# Fitting a nanobody to a charged and nonpolar surface of ClpS

A surface that mixes exposed carboxylates with nonpolar side chains poses a chemical problem: a binder must cover the greasy parts without leaving charges stripped of water and unpartnered. The site considered here is such a surface, formed by two helices and nearby loops of the ATP-dependent Clp protease adapter protein ClpS from the Sinorhizobium/Ensifer group. The binder is a 123-residue nanobody (VHH).

Target sequence: MSDDGLAAKPKLKPKPKLERPKLYKVILVNDDYTPRDFVVMVLKAVFHMSEEAGYRVMMTAHKMGVSVVVVCVRDIAETKAKEATDLAKDAGFPLMFMTEPEE

Starting nanobody: EVQLVESGGGLVQPGGSLRLSCAASGFTFGNSLSIGWVRRAPGKGEELVAYLNQSLGVTWYADSVKGRFTISADISKNTAYLQMNSLRVEDTAVYYCARYVKDPVTGEYTKYWGQGTLVTVSS

Backbone model:
Amino acid sequence: MSDDGLAAKPKLKPKPKLERPKLYKVILVNDDYTPRDFVVMVLKAVFHMSEEAGYRVMMTAHKMGVSVVVVCVRDIAETKAKEATDLAKDAGFPLMFMTEPEE
Amino acid sequence: EVQLVESGGGLVQPGGSLRLSCAASGFTFGNSLSIGWVRRAPGKGEELVAYLNQSLGVTWYADSVKGRFTISADISKNTAYLQMNSLRVEDTAVYYCARYVKDPVTGEYTKYWGQGTLVTVSS
Repeated sequence: MSDDGLAAKPKLKPKPKLERPKLYKVILVNDDYTPRDFVVMVLKAVFHMSEEAGYRVMMTAHKMGVSVVVVCVRDIAETKAKEATDLAKDAGFPLMFMTEPEE
Repeated sequence: EVQLVESGGGLVQPGGSLRLSCAASGFTFGNSLSIGWVRRAPGKGEELVAYLNQSLGVTWYADSVKGRFTISADISKNTAYLQMNSLRVEDTAVYYCARYVKDPVTGEYTKYWGQGTLVTVSS
């Protein structure tokens, strides 16, 4: 299980020269047990993808081992990855979503 | 003791219908219910055919049963259902309801499932 919220992001005051927040990738990790259409259902339900976009992400993970689902701020990325992973575990599948910094 | 008990199986002709029930005891279905129906056909492994997650408002069906099977639950009766319509010979299997529950302390999932109920589709 990945660390959750251990690294606090520094608070930035609104200014004309504000730095952009650090972004994180949500990554779908391929496995040999989760049905492909279940993976697409998770992508649609949690990440609001169209069926066509979800299929392409799923097939990328199947072919390359992993696929980037979305890039967003840390809190959202971690929440969505956990929600998607928990949905799969709740159905008895080992499907996993992870986060990593975009840099 | 946490138990799931399946019922409603039987012998039916192709094109027929059956409704399977899954009664829970030792715990209460709540508004966050998630549950699935799994089948095991002779010579085959387990196949999840239907899944319900009430918290997220989603259902999922395997392609082999989509449009023919409907999963539902009646929380007041602590019971989940699988309505099976337009049954085919290849739907012959033992059907189980299954639930994976996350331990709030350890985060580990425990599988609960029943003894199964046999559905035979034969002319």

All structures and binding effects are computed, not measured. Numbering runs sequentially along each chain and follows no antibody scheme. Each design is made from, and compared with, the best so far, called the incumbent.

## Design 1: Y109W

Y109W, in CDR3, is expected to strengthen the complex. The tyrosine hydrogen-bonds to target Asp86 and rests against Lys89. Tryptophan gives up that bond but lies across Asp86, Lys89 and Asp90, while binder Lys66 gains a salt bridge to target Asp37. Broader coverage plausibly outweighs the lost bond, and Trp109 is carried forward.

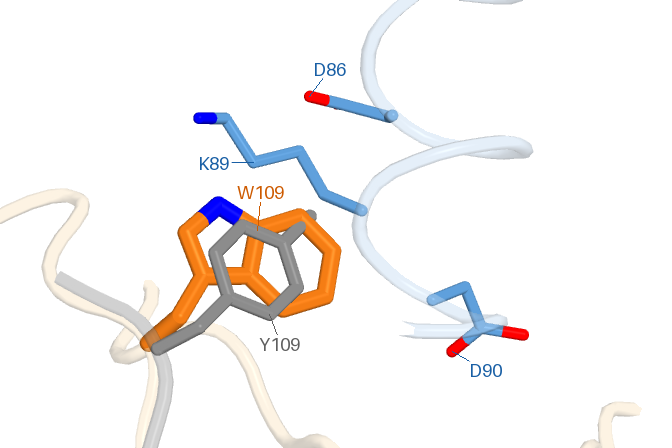
Y109W beside target Asp86, Lys89 and Asp90, with the old side chain gray, the new one orange and target residues blue. Here and below, any dashes link polar atoms that lie close in one sampled model; the text follows the consensus of the predictions, so the two can differ.

## Design 2: W109H

The prediction for W109H is a large setback. Histidine still touches target Lys89 and Asp90, and hydrogen-bonds to the latter, but no longer reaches Asp86. A polar bond apparently cannot make up for the smaller ring, so Trp109 stays.

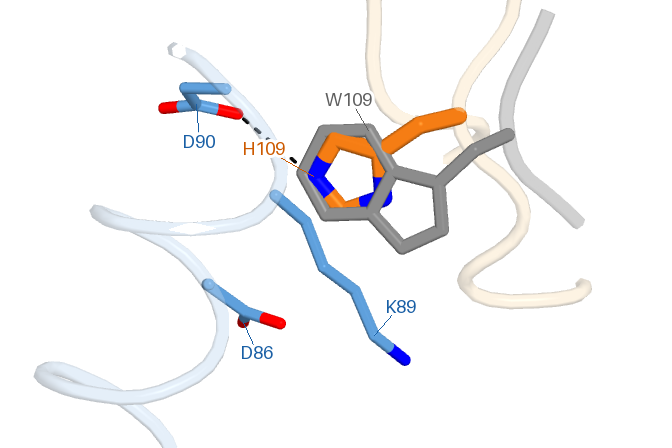
W109H with target Asp86, Lys89 and Asp90.

## Design 3: Y51W

Modelled binding strength for the Y51W variant seems far lower than for the incumbent. Tyr51 in CDR2 sits against target Leu87, Asp90 and Ala91 and hydrogen-bonds to Asp90. With tryptophan the nanobody docks differently, and the ring meets target Phe38 and Ala91. Added bulk and the missing hydroxyl may both contribute.

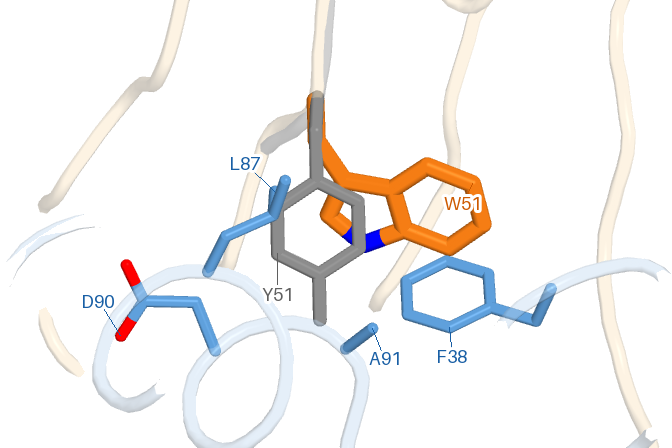
Y51W near target Phe38, Leu87, Asp90 and Ala91, with the old binder laid onto the new pose.

## Design 4: S34Y

Following S34Y, predicted affinity decreases sharply. The small CDR1 serine hydrogen-bonds to target Asp90, whereas tyrosine contacts target Met96 in an altered binding orientation. Both carry a hydroxyl, but the ring probably holds it too far out to serve the same partner.

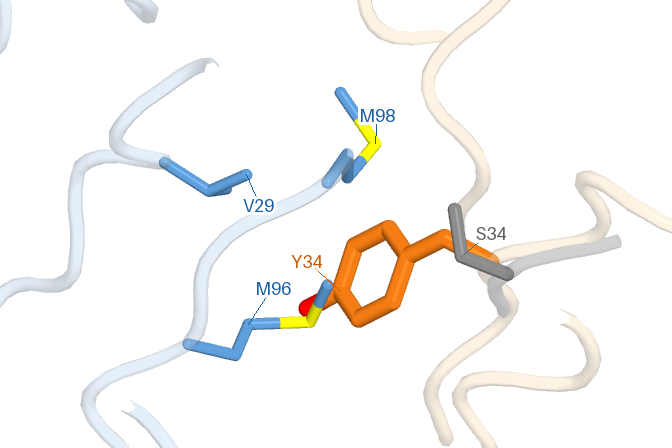
S34Y near target Val29, Met96 and Met98, with the old binder superposed on the new pose.

## Design 5: N53A

N53A is expected to weaken the complex greatly. Asn53 in CDR2 touches target Leu87 and supplies another hydrogen bond to Asp90. The alanine variant cannot be placed reliably on the target, which suggests that a methyl group is a poor substitute for the amide.

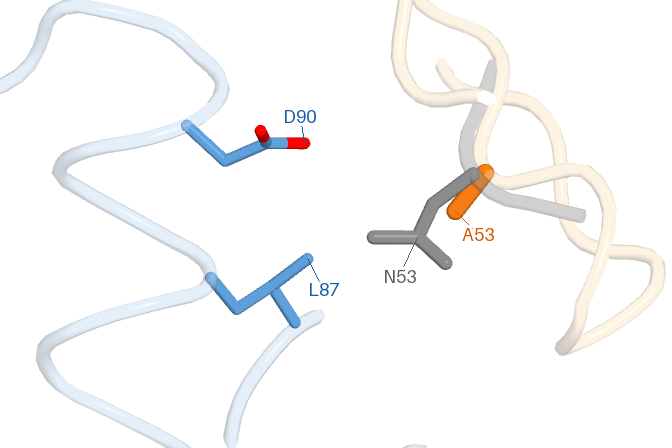
N53A laid onto the earlier pose, with target Leu87 and Asp90.

## Design 6: N53L

For N53L, the computed result is a major setback. Leucine is close to asparagine in size but cannot hydrogen-bond to target Asp90, and no dependable binding geometry emerges. Filling the space appears insufficient without the polar group.

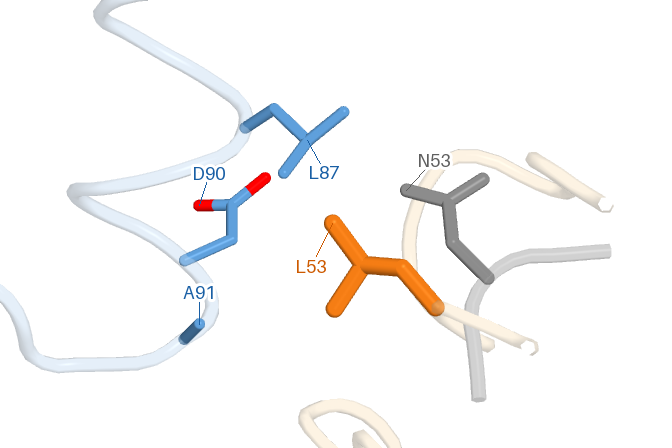
N53L with target Leu87, Asp90 and Ala91.

## Design 7: V58M+W109K

Predicted binding for V58M+W109K is far weaker than for the incumbent. Before the change, CDR2 Val58 touches target Met41, and binder Trp109 covers target Asp86, Lys89 and Asp90. Afterwards the docking is uncertain, and the loss cannot be assigned to either replacement alone.

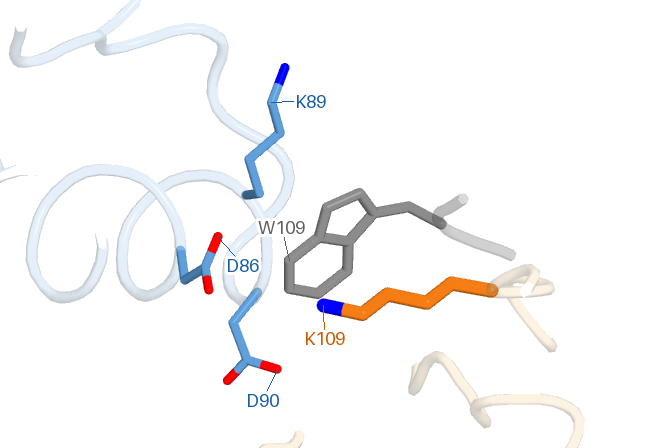
W109K laid onto the earlier pose, with target Asp86, Lys89 and Asp90.

## Design 8: N53Y

With N53Y, computed affinity falls steeply. The compact amide beside target Leu87 and Asp90 gives way to a large ring, and the nanobody finds no convincing placement. Crowding is a possible cause, although the alanine and leucine results indicate that size is not the only constraint.

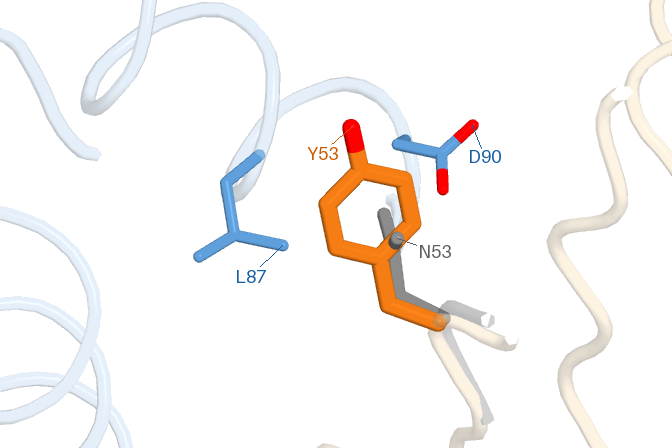
N53Y superposed on the earlier pose, with target Leu87 and Asp90.

## Design 9: W109N

W109N is predicted to leave the complex much weaker. Asparagine offers little of the flat surface that tryptophan spreads over target Asp86, Lys89 and Asp90. The variant's orientation is unresolved, but the outcome fits the preference for a broad ring suggested by histidine.

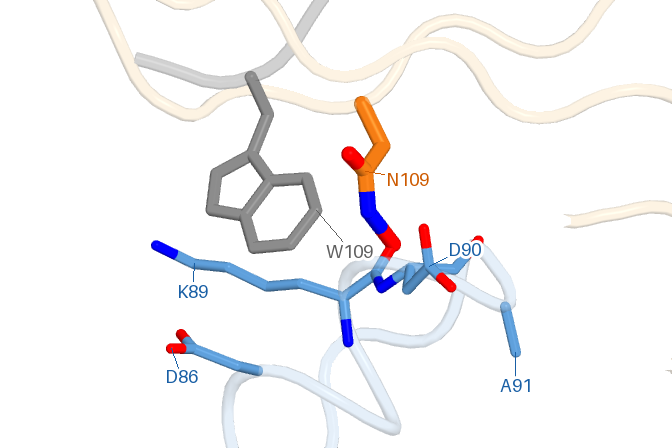
W109N with target Asp86, Lys89, Asp90 and Ala91.

## Design 10: Y100R

The prediction for Y100R, in CDR3, is an improvement. Arginine keeps tyrosine's contacts with target Asp90 and Gly92 and releases Ala91, which binder framework residue Leu48 now touches. A positive charge may suit this acidic neighbourhood, though no salt bridge appears and the contacts leave the gain largely unexplained. Arg100 joins Trp109 in the incumbent.

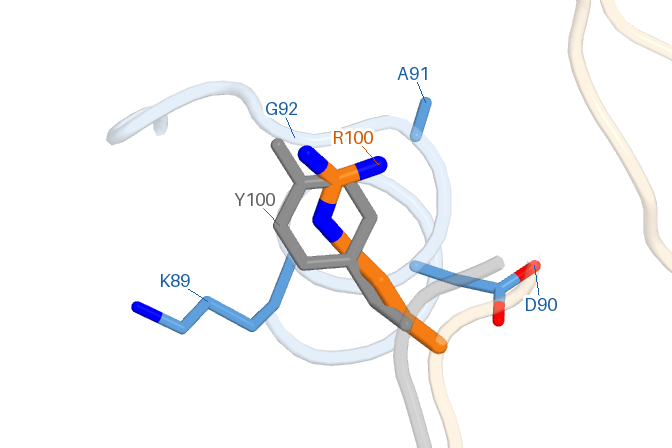
Y100R with target Lys89, Asp90, Ala91 and Gly92.

## Design 11: V58L

Modelled binding strength for V58L seems about level with the incumbent. Valine touches only target Met41, while the longer leucine also reaches Ala45 and Leu87. Binder Asn53 meanwhile loses its contact with Leu87, so the changes may cancel. The incumbent keeps Val58.

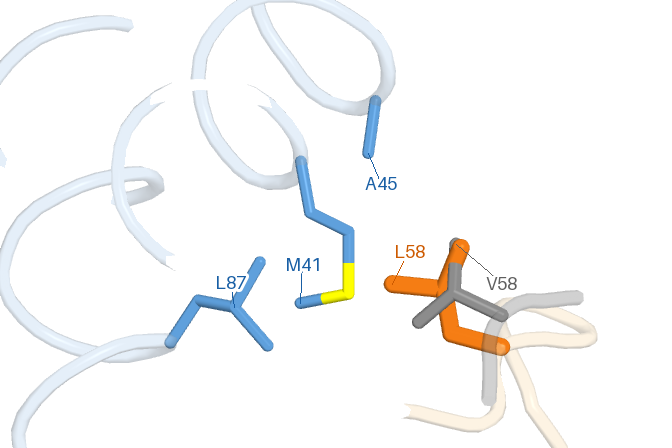
V58L with target Met41, Ala45 and Leu87.

## Design 12: N53K

Following N53K, predicted affinity decreases. In this incumbent, Asn53 simply rests against target Leu87, and lysine does the same, so the contacts do not explain the loss. Adding positive charge near target Asp90 is evidently no general recipe.

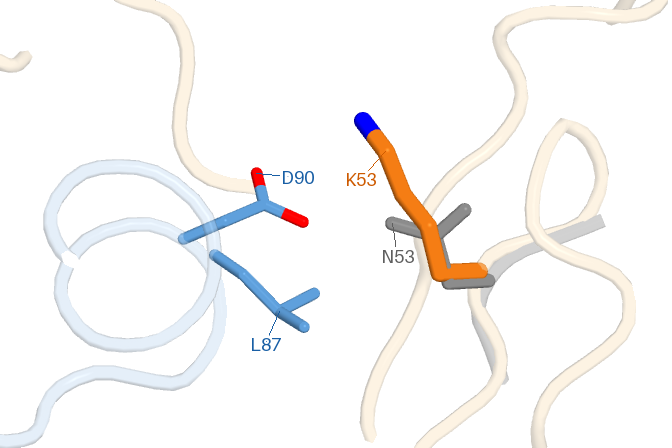
N53K with target Leu87 and Asp90.

## Design 13: Y51W

Y51W, now alongside binder Arg100, is expected to weaken the complex severely. Tyrosine's fit against target Leu87, Asp90 and Ala91, with its hydrogen bond to Asp90, gives way to no reliable arrangement. The change in CDR3 does not seem to make tryptophan acceptable here.

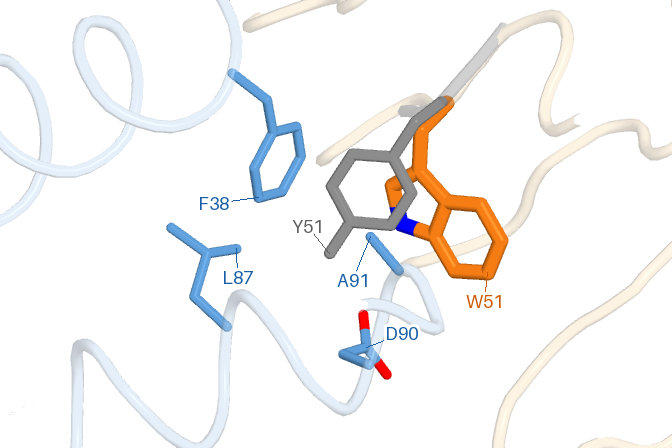
Y51W laid onto the earlier pose, with target Phe38, Leu87, Asp90 and Ala91.

## Design 14: W109N

For W109N in the Arg100 incumbent, the computed result is a large setback. Where tryptophan spans target Asp86, Lys89 and Asp90, asparagine makes no lasting contact. Binder Leu48 also parts from target Ala91, and binder Arg100 from target Asp90, suggesting that the indole helps seat other parts of the interface.

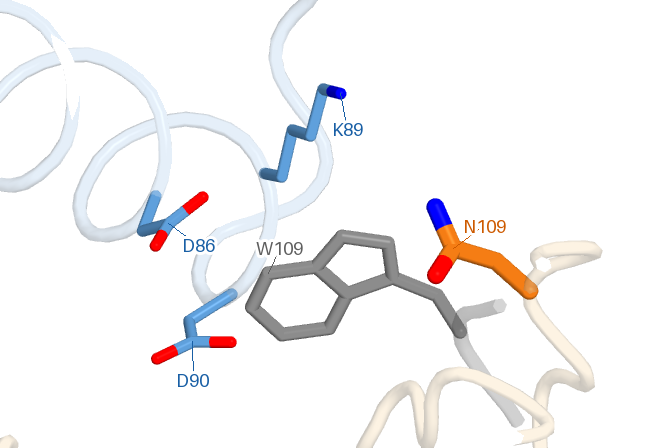
W109N with target Asp86, Lys89 and Asp90.

## Design 15: Y51V

Predicted binding for Y51V lies far below the incumbent's. Valine lacks the hydroxyl that bonds to target Asp90 and probably the reach to cover Leu87 and Ala91, and the complex is poorly defined. With larger and smaller residues both disfavored, tyrosine's particular shape and chemistry appear to matter.

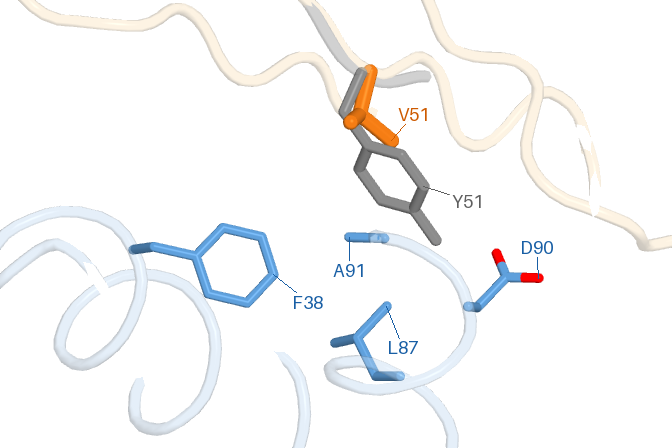
Y51V superposed on the earlier pose, with target Phe38, Leu87, Asp90 and Ala91.

## Design 16: R100L+W109P

With R100L+W109P, modelled affinity drops sharply. The pair removes the arginine lying against target Asp90 and Gly92 and the indole covering Asp86, Lys89 and Asp90, leaving no trustworthy docking. Proline might also distort CDR3, but the effects of the two replacements cannot be separated.

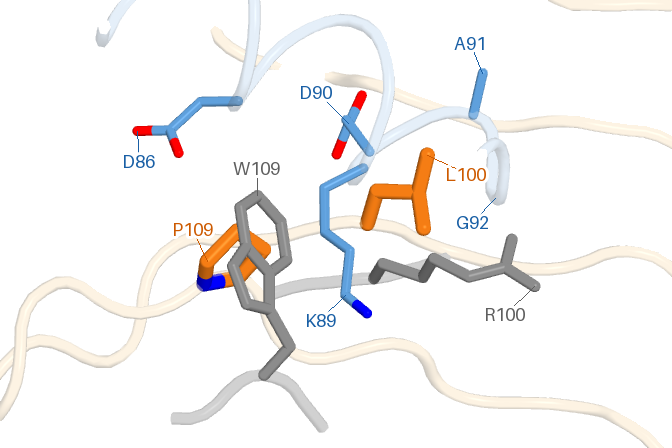
R100L+W109P laid onto the earlier pose, with target Asp86, Lys89, Asp90, Ala91 and Gly92.

## Design 17: V58L+R100N

V58L+R100N is expected to strengthen the complex. Leucine again extends from target Met41 to Ala45 and Leu87, as binder Asn53 leaves Leu87. Binder Asn100 drops arginine's contact with target Gly92 but stays against Asp90 and hydrogen-bonds to its backbone. Since V58L alone is neutral, the gain plausibly comes from Asn100, at least when Leu58 is present. Both replacements are carried forward.

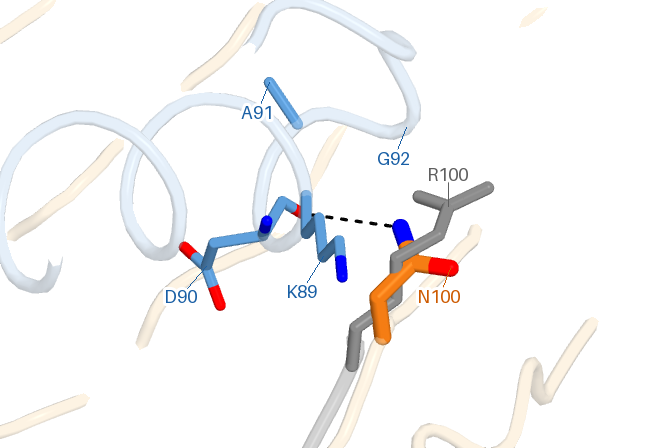
R100N with target Lys89, Asp90, Ala91 and Gly92.

## Design 18: L58F

The prediction for L58F is a major setback. Phenylalanine meets the same target residues as leucine, Met41, Ala45 and Leu87, but binder Trp60 loses its contact with Met41. The rigid ring may crowd its neighbour off that patch, and Leu58 stays.

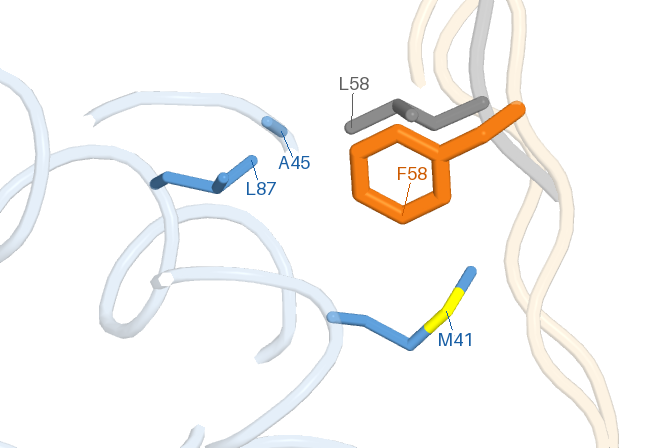
L58F with target Met41, Ala45 and Leu87.

## The resulting nanobody

Design 17 is the best overall, carrying V58L+Y100N+W109 chemistry through the net replacements V58L+Y100N+Y109W. Its predicted binding is far better than that of the starting nanobody, and its interface is modelled with confidence.

Final sequence: EVQLVESGGGLVQPGGSLRLSCAASGFTFGNSLSIGWVRRAPGKGEELVAYLNQSLGLTWYADSVKGRFTISADISKNTAYLQMNSLRVEDTAVYYCARNVKDPVTGEWTKYWGQGTLVTVSS

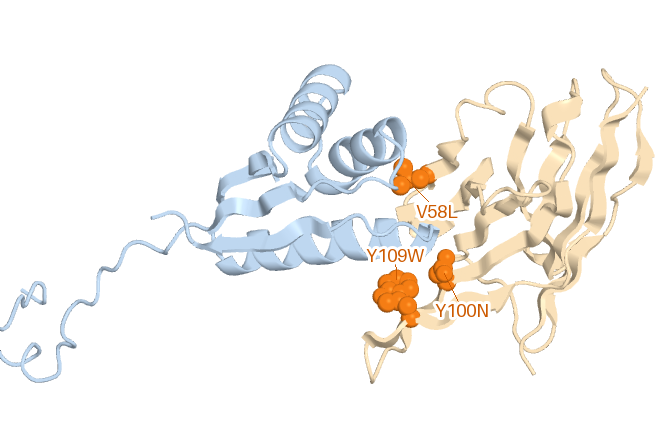
The whole final complex, with the target pale blue, the binder pale orange and side chains that differ from the start as orange spheres.

## What this target wants from a binder

The predictions favor neutral hydrogen-bonding partners around target Asp90: a small serine at binder position 34, tyrosine at 51, and asparagine at 100 reaching the backbone. Position 100 accepts quite different side chains, whereas position 53 prefers asparagine to every alternative tried, for reasons the final contacts do not reveal.

Around this polar centre, they favor well-sized packing groups. Binder position 109 needs a broad aromatic face over target Asp86, Lys89 and Asp90, and position 58 suits valine or leucine beside target Met41. Binder Trp60 covers target Pro35, Asp37, Phe38, Met41 and Phe93, and binder Leu48 meets target Ala91 and Phe93. Binder Lys66 and Lys102 form salt bridges with target Asp37 and Asp86, respectively. These last four positions are never varied, so their roles rest on modelled contacts alone.

The predictions argue against a bulky residue at 34, tryptophan or valine at 51, phenylalanine at 58, and a small polar residue at 109. An added contact or hydrogen bond is no guarantee of a gain, particularly when existing packing is lost with it.